Nanobody design against Ligand-binding protein SH3 from an Acidobacteriota bacterium

Target sequence (possibly one domain of the protein): MQTPHRKVRIKLEHRIEYPDPIRVEAGERVNVGREDADSPGWKWCKAADGREGWVPVELLSGEGAEATVLQDYSARELEVRPGEEVIVEEARHDWLLVRNGEGKRGWIPAWNTEPL

Starting nanobody, numbered sequentially along the chain: QVQLVESGGGLVQPGGSLRLSCAASGIDIRIYIVGWYRQAPGKQRELVARSISEDSIKYADSVKGRFTISRDNDKSTVYLQMNSLKPEDTAVYYCNIKRFSLSVEIPDESWGQGTQVTVSS

Predicted structure:
């Protein structure tokens, strides 16, 4: 039996430009760059295939300029509109990895949501 | 381009209070990180207060306990309440908005033209 997933309601629209952001599997090596002062807990990373994106620091092994990714991760965001209900799969540093009714997954800001 | 208009600056005695406003008409400020920065003559612009969301706020150490950032989402306006003002707070104060995205390293920012705050003994 899986852990029960909580649902939240979208209160603020989330739009994205849809670049091809970082997608990595557990065990991949990435170059680790800067943190953002406004968004602690994320580091800008570059994968071997050239894709880039913000990665939660707890998914990176070590403190150096390179790290091993500790679990599968994609920086893909999800477009959502007010009134939608989504299932929360992960929560990291004020962002939620969610799944919508169509089965699409992606990150949205936690503050775009409210409890049911 | 978003236009941000600051107001509420002025001359005040040490220990006084001012409330700055930043009007961001026509934008939904709820989806943005909003902030106040200041620049004194001969110094670099520095962070004063940043609101990532209504519940996630960071202040510069020099203003903690004296300054409060807040939002009025219905008016698309950001505020900075400044209490117990000191001569060291003298600067031009700038409003800033930006949006953090997991796929963009350096977000686009918008800045106001600034409002002067002078704390004179």
């Amino acid at each position: 039996m899986q852990t029960p997933h909580r649902k939240v309601r979208i209160k603020l629209e989330h739009r994205i430009e849809y670049p091809d952001p970082i997608r990595v599997e557990a065990g991949e090596r990435v170059n680790v760059g800067r943190e953002d002062a406004d968004s602690p807990g994320w580091k800008w990373c570059k994968a071997a295939d050239g894709r880039e994106g913000w990665v939660p620091v707890e998914l990176l092994s070590g403190e150096g300029a390179e790290a091993t990714v500790l679990q599968d991760y994609s920086a893909r965001e999800l477009e959502v509109r007010p009134g939608e209900e989504v299932i929360v799969e992960e929560a990291r540093h004020d962002w939620l990895l969610v799944r919508n009714g169509e089965g699409k997954r992606g990150w949205i800001p936690a503050w775009n949501t409210e409890p049911l | 381009q978003v236009q941000l208009v600051e107001s509420g600056g002025g001359l005040v005695q040490p220990g006084g209070s001012l409330r700055l406003s930043c009007a961001a008409s026509g934008i939904d400020i709820r989806i943005y990180i909003v902030g106040w920065y200041r620049q004194a003559p001969g110094k670099q612009r520095e962070l004063v207060a940043r609101s990532i969301s209504e519940d996630s706020i960071k202040y510069a150490d020099s203003v903690k306990g004296r300054f409060t950032i807040s939002r009025d989402n219905d008016k698309s306006t950001v505020y900075l309440q400044m209490n117990s003002l000191k001569p060291e707070d003298t600067a031009v104060y700038y409003c800033n908005i930006k949006r953090f995205s997991l796929s963009v390293e350096i977000p686009d920012e918008s800045w106001g033209q600034g409002t002067q705050v002078t704390v004179s003994s």

The structures and binding outcomes described here were all computed, not measured.

1. Ser53Trp in CDR2, together with Lys58Asn, left predicted binding about the same. The larger ring kept contact with target Trp111 and also reached Pro109, while position 58 made no lasting contact either way. The extra surface brought no evident benefit, and the starting design remained the current lead.

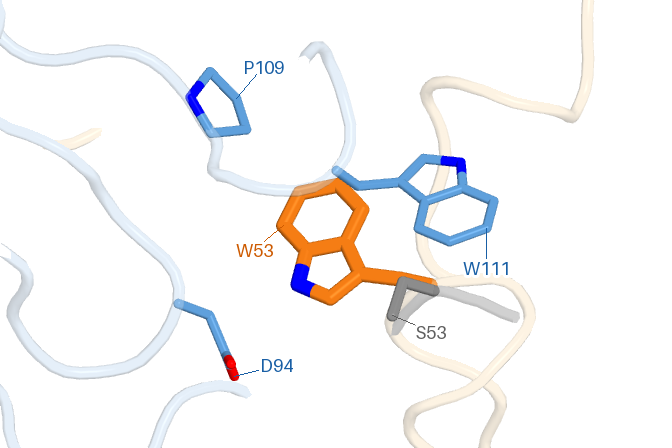
Ser53Trp near target Asp94, Pro109 and Trp111, with the old side chain gray, the new one orange and target residues blue. Here and below, any dashes link polar atoms that lie close in one sampled model; the text counts only contacts that most of the models share.

2. Asp28Gly in CDR1 and Ile52Val in CDR2 were expected neither to help nor to hurt. Glycine gave up a marginal contact with target Leu12, and the shorter valine kept target Trp111 but lost Asp38. These small losses appeared tolerable, but neither replacement was kept.

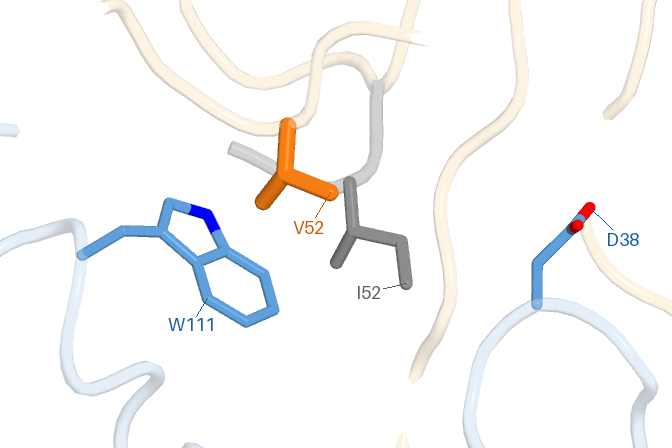
Ile52Val with target Asp38 and Trp111.

3. Pairing Ser53Trp with Ile106Glu in CDR3 made little difference to predicted binding. Trp53 rested against target Trp111, as serine had. Binder Glu106 and Glu105 both gained salt bridges to target Arg34, but binder Phe100 lost target Trp54 and Trp95, possibly offsetting the gain. The current lead stood.

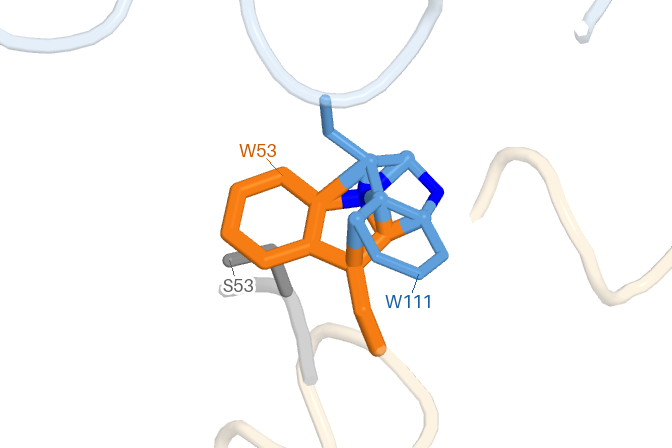
Ser53Trp beside target Trp111.

4. The candidate with Tyr32Ala in CDR1 and Arg99Gly in CDR3 was less likely to bind, by the model, and was dropped. Binder Arg99 had hydrogen-bonded to target His14 and the Arg15 backbone, whereas glycine made no lasting contact and may have loosened the loop. Tyr32 had no stable target contact, though it could have supported the nanobody's own structure.

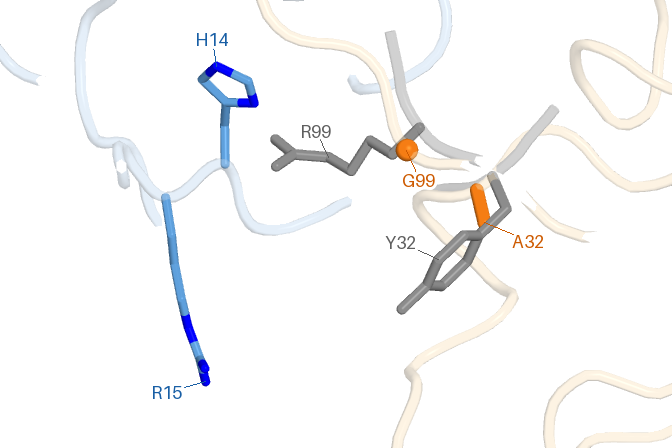
Arg99Gly and Tyr32Ala with target His14 and Arg15.

5. Ile31Leu in CDR1 with Leu102Arg in CDR3 was predicted to improve binding, and this candidate became the current lead. Leu31 kept target Leu12 and added Glu13. Arg102 preserved the backbone hydrogen bonds to target Trp54 and Glu77, lay against Trp42, Trp54 and Trp95, and added a salt bridge to Asp36. Arginine plausibly suits this site because its long chain can lie along aromatic rings while its charged tip reaches an acid. Binder Arg99 also gained a salt bridge to target Glu17, and neither replacement could be credited alone.

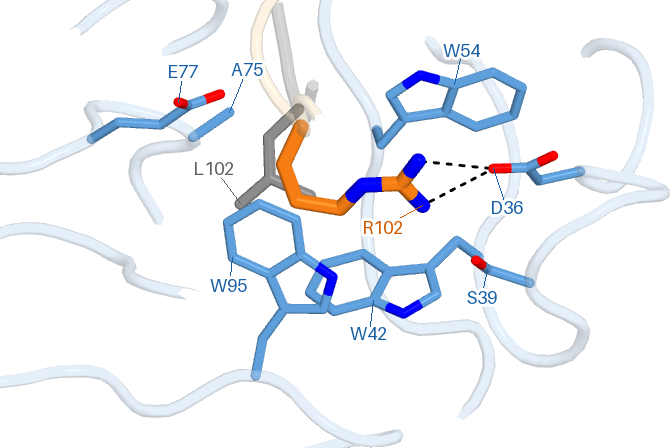
Leu102Arg among target Asp36, Trp42, Trp54, Glu77 and Trp95.

6. Ser103Ile and Glu105Ala, both in CDR3, were expected to hurt considerably and were not kept. Isoleucine still touched target Tyr18 and Pro21 but lost serine's hydrogen bonds to Glu77 and the Tyr18 backbone. Alanine stayed against target Trp44 but could not form the salt bridge to Arg34. Nonpolar contact seemed a poor substitute for these polar links.

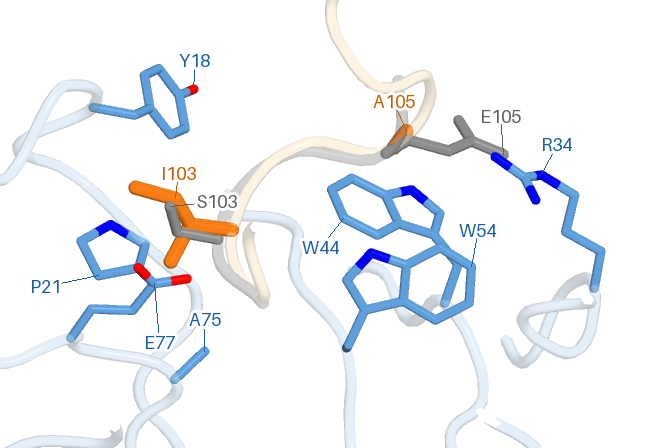
Ser103Ile and Glu105Ala with target Tyr18, Pro21, Arg34, Trp44 and Glu77.

7. With Arg50Asn in CDR2 and Ser101Lys in CDR3, the candidate was far less likely to bind, by the model. Binder Arg50 had formed a salt bridge with target Asp38, and Ser101 a hydrogen bond with Glu77. Neither new residue held a contact, and the nanobody shifted on the target, losing the backbone pairing of binder Arg102 with target Trp54. Asparagine lacks the charge, and lysine may have been too long for the serine's place. The current lead was retained.

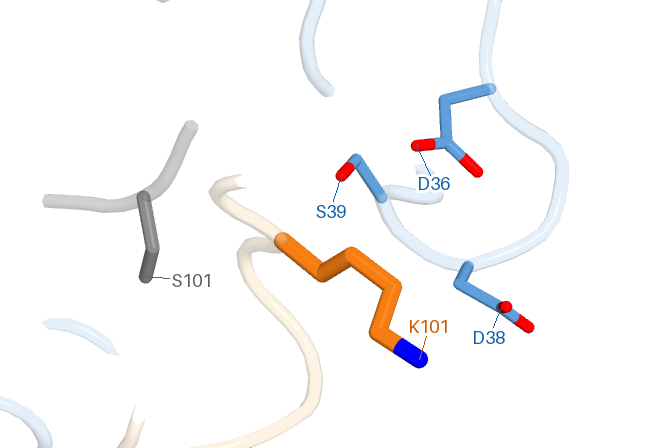
Ser101Lys with target Asp36, Asp38 and Ser39, the old binder laid onto the new pose.

8. Leu31Tyr and Arg99Ala were predicted to impair binding severely and were discarded. Tyrosine touched the same target residues as leucine, Leu12 and Glu13. Alanine only grazed target Glu17, where arginine had made a salt bridge. That loss was the more visible explanation, although the bulkier tyrosine may have contributed.

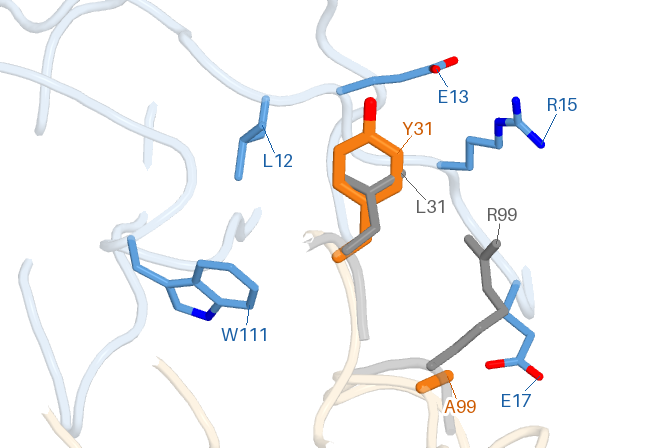
Leu31Tyr and Arg99Ala with target Leu12, Glu13, Arg15 and Glu17.

9. Arg30Glu in CDR1 plus Glu105Thr was expected to hurt greatly, and the model could not place this candidate reliably. In the current lead, which was kept, Arg30 touched target Leu12, and Glu105 lay against Trp44 while pairing with Arg34. Reversing one charge and removing the other might each have mattered, but there were no dependable new contacts to show how.

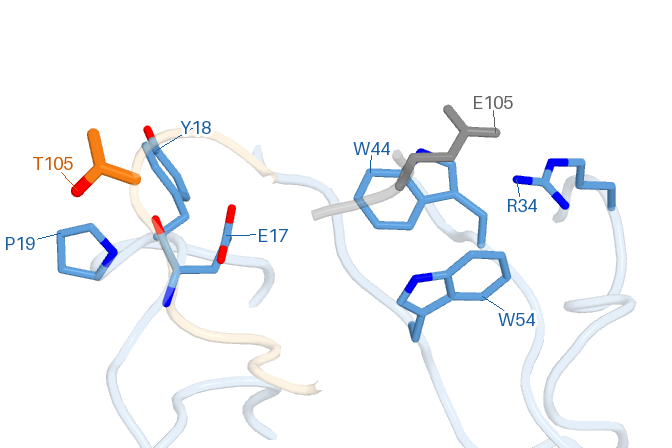
Glu105Thr with target Arg34, Trp44 and Trp54, the variant laid onto the earlier design's pose.

10. The model rated the candidate with Asp28Ser and Arg30Tyr less likely to bind, and it was set aside. Serine lost a faint contact with target Leu12, while tyrosine kept Leu12 and added Trp111. Farther away, binder Ser103 lost its hydrogen bonds to target Glu77. The local contacts did not explain the decline, though this disturbance of CDR3 might.

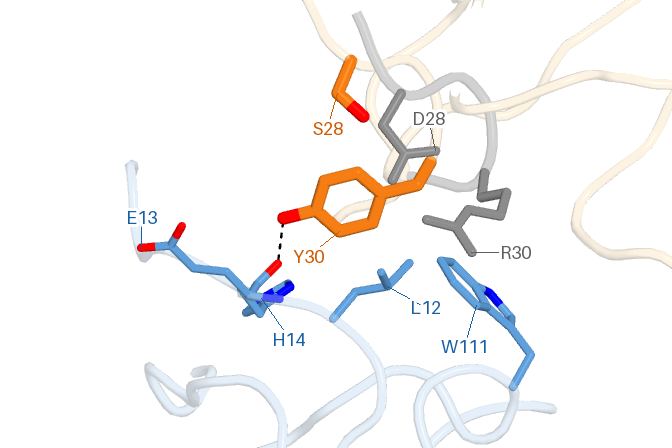
Arg30Tyr and Asp28Ser with target Leu12, Glu13, His14 and Trp111.

11. Lys98Asp and Glu105Gln in CDR3 were predicted to impair binding sharply, with no trustworthy placement on the target, and were not adopted. Lys98 had formed a salt bridge with target Asp38, so aspartate would put like charges together. Glutamine resembles glutamate in shape but lacks the charge that paired with target Arg34. Both explanations were inferred from the current lead's contacts.

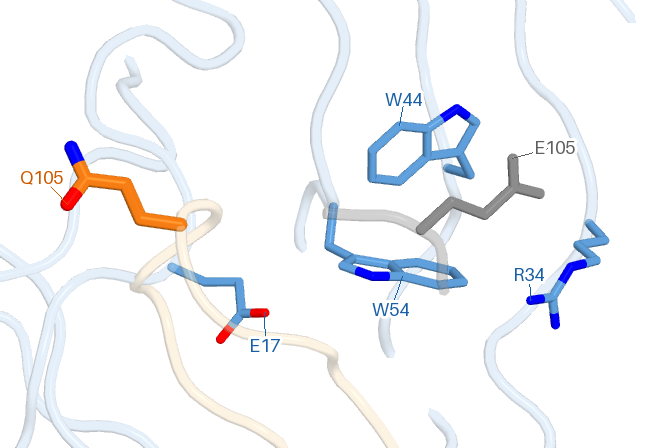
Glu105Gln with target Arg34, Trp44 and Trp54, the variant laid onto the earlier design's pose.

12. Combining Leu31Tyr with Val104Asn in CDR3 made binding much less likely, by the model, so the current lead stayed. Tyrosine again preserved the contacts with target Leu12 and Glu13. Asparagine kept the backbone hydrogen bond to target Trp54 but lost valine's contacts with Glu17 and Tyr18. A compact nonpolar side chain may fit there better, although the effect of Tyr31 could not be separated.

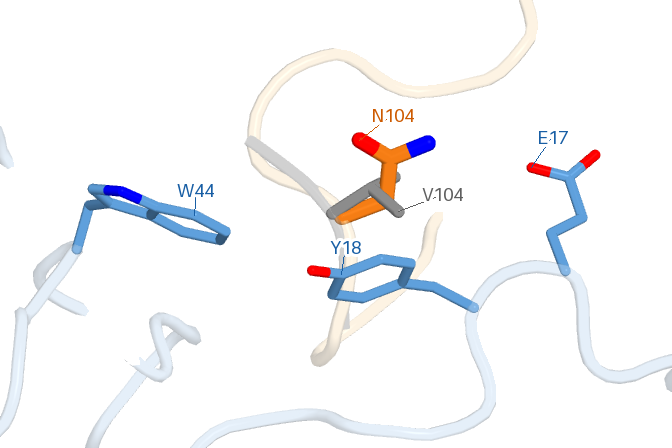
Val104Asn with target Glu17, Tyr18 and Trp44.

13. Lys98Tyr with Val104Arg was expected to hurt badly, and no reliable bound arrangement emerged. Tyrosine could not supply lysine's salt bridge to target Asp38, and arginine may have crowded the space valine occupied beside target Glu17 and Tyr18. These reasons remained conjecture, and neither replacement went forward.

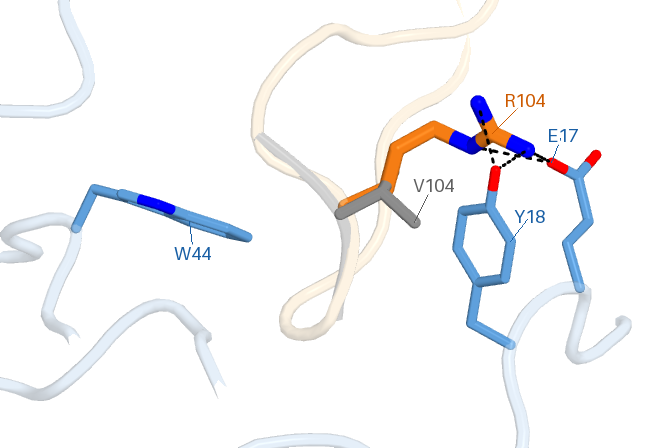
Val104Arg with target Glu17, Tyr18 and Trp44.

14. Ile52Asp and Arg102Phe were predicted to impair binding and were not retained. Aspartate hardly reached target Trp111 and put a negative charge where isoleucine had touched Asp38. Phenylalanine kept the backbone hydrogen bonds and, like the original leucine, contacted target Trp42, Trp95 and Trp107, but it lost the salt bridge to Asp36. This was consistent with a preference for arginine, without isolating it.

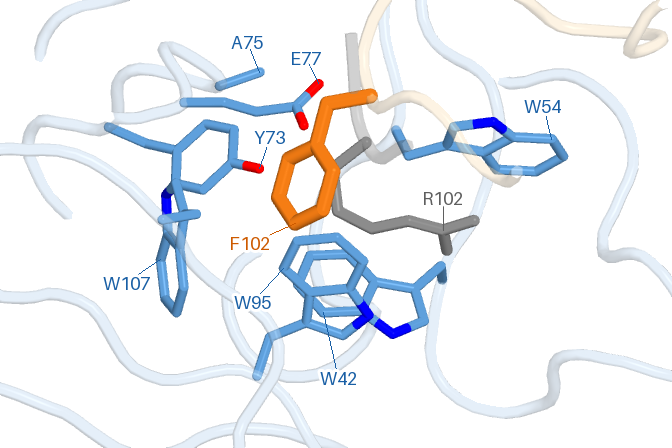
Arg102Phe among target Trp42, Trp54, Glu77, Trp95 and Trp107.

15. Arg30His and Phe100Leu were expected to help, and this candidate became the current lead. Histidine kept target Leu12 and added a hydrogen bond to the Glu13 backbone. Leucine, in CDR3, touched target Trp95, Pro109 and Trp111 just as phenylalanine had, suggesting that this patch did not need an aromatic partner. Binder Asp28 gained a salt bridge to target Arg15, though it also approached the like-charged Glu13. Either replacement, or both, could have produced the gain.

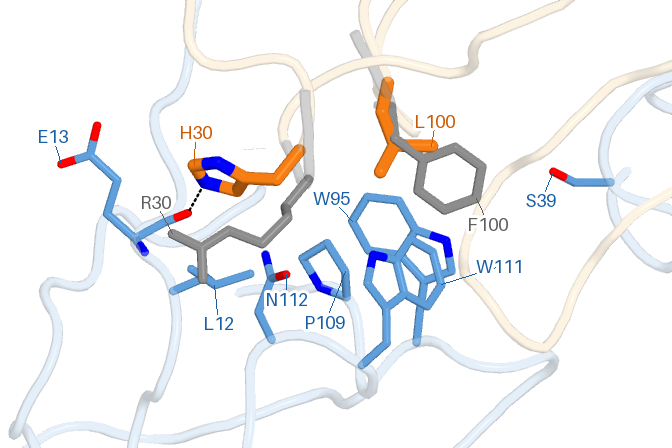
Phe100Leu and Arg30His with target Leu12, Glu13, Trp95, Pro109 and Trp111.

16. The candidate carrying Ser103Arg and Pro107Gly in CDR3 was much less likely to bind, by the model, and was dropped. Arginine reached new partners, including a salt bridge with target Asp20, but lost serine's hydrogen bonds to the Ala75 backbone and Glu77 side chain. Glycine only brushed target Tyr18, and removing proline may have made the loop more flexible. Binder Leu100 also lost target Pro109, so the larger side chain may have disturbed the surrounding fit.

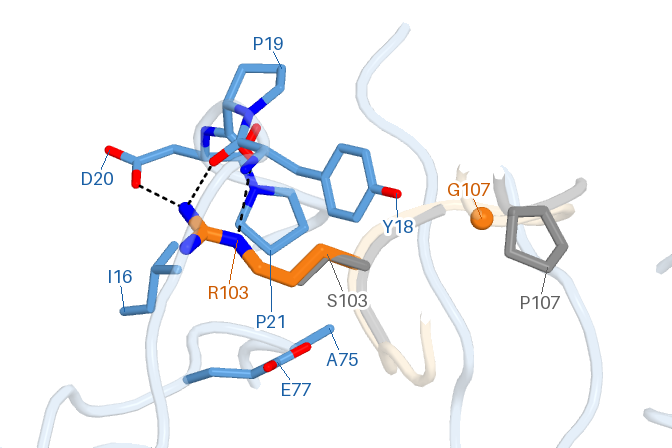
Ser103Arg and Pro107Gly with target Tyr18, Asp20, Pro21, Ala75 and Glu77.

17. Leu31Val and Arg99Asn were predicted to impair binding greatly and were not kept. Position 31 touched the target only lightly with either side chain. Asparagine lost arginine's salt bridge to target Glu17 and hydrogen bond to the Arg15 backbone, probably for lack of reach and charge. The links from binder Asp28 to target Arg15 and binder His30 to target Glu13 also disappeared.

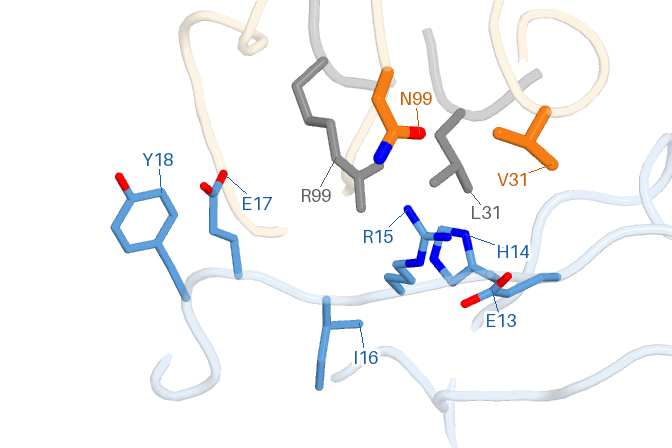
Arg99Asn and Leu31Val with target Glu13, His14, Arg15 and Glu17.

The best design overall was candidate 15, carrying Arg30His, Ile31Leu, Phe100Leu and Leu102Arg. It was far more likely to bind than the starting nanobody, by the model, although confidence in its predicted interface was only moderate.

Final sequence: QVQLVESGGGLVQPGGSLRLSCAASGIDIHLYIVGWYRQAPGKQRELVARSISEDSIKYADSVKGRFTISRDNDKSTVYLQMNSLKPEDTAVYYCNIKRLSRSVEIPDESWGQGTQVTVSS

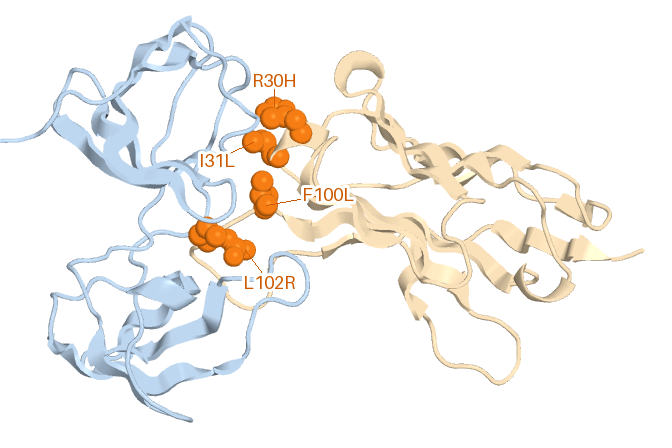
The whole final complex, with the target pale blue, the binder pale orange and side chains that differ from the start as orange spheres.

The predictions favored an interface carried mainly by CDR3, with the backbone of binder residues 102 and 104 hydrogen-bonded to target Trp54. They favored arginine at binder position 102, between the target's tryptophans and Asp36, and a nonpolar residue such as leucine at 100, against target Trp95, Pro109 and Trp111. Small serines at binder positions 101 and 103 supplied hydrogen bonds to target Glu77, and valine at 104 sat against target Tyr18.

Around this core, the predictions favored complementary charges: binder Arg50 and Lys98 for target Asp38, binder Arg99 for target Glu17, and binder Glu105 for target Arg34. Binder His30 suited the edge at target Leu12 and Glu13, while extra bulk at binder position 53 brought no gain. The changes to avoid, by the model, were removing or reversing those charges, enlarging the serines at 101 and 103, and putting polar residues at 52 or 104. Because every candidate carried paired replacements, these preferences remained inferences about individual positions.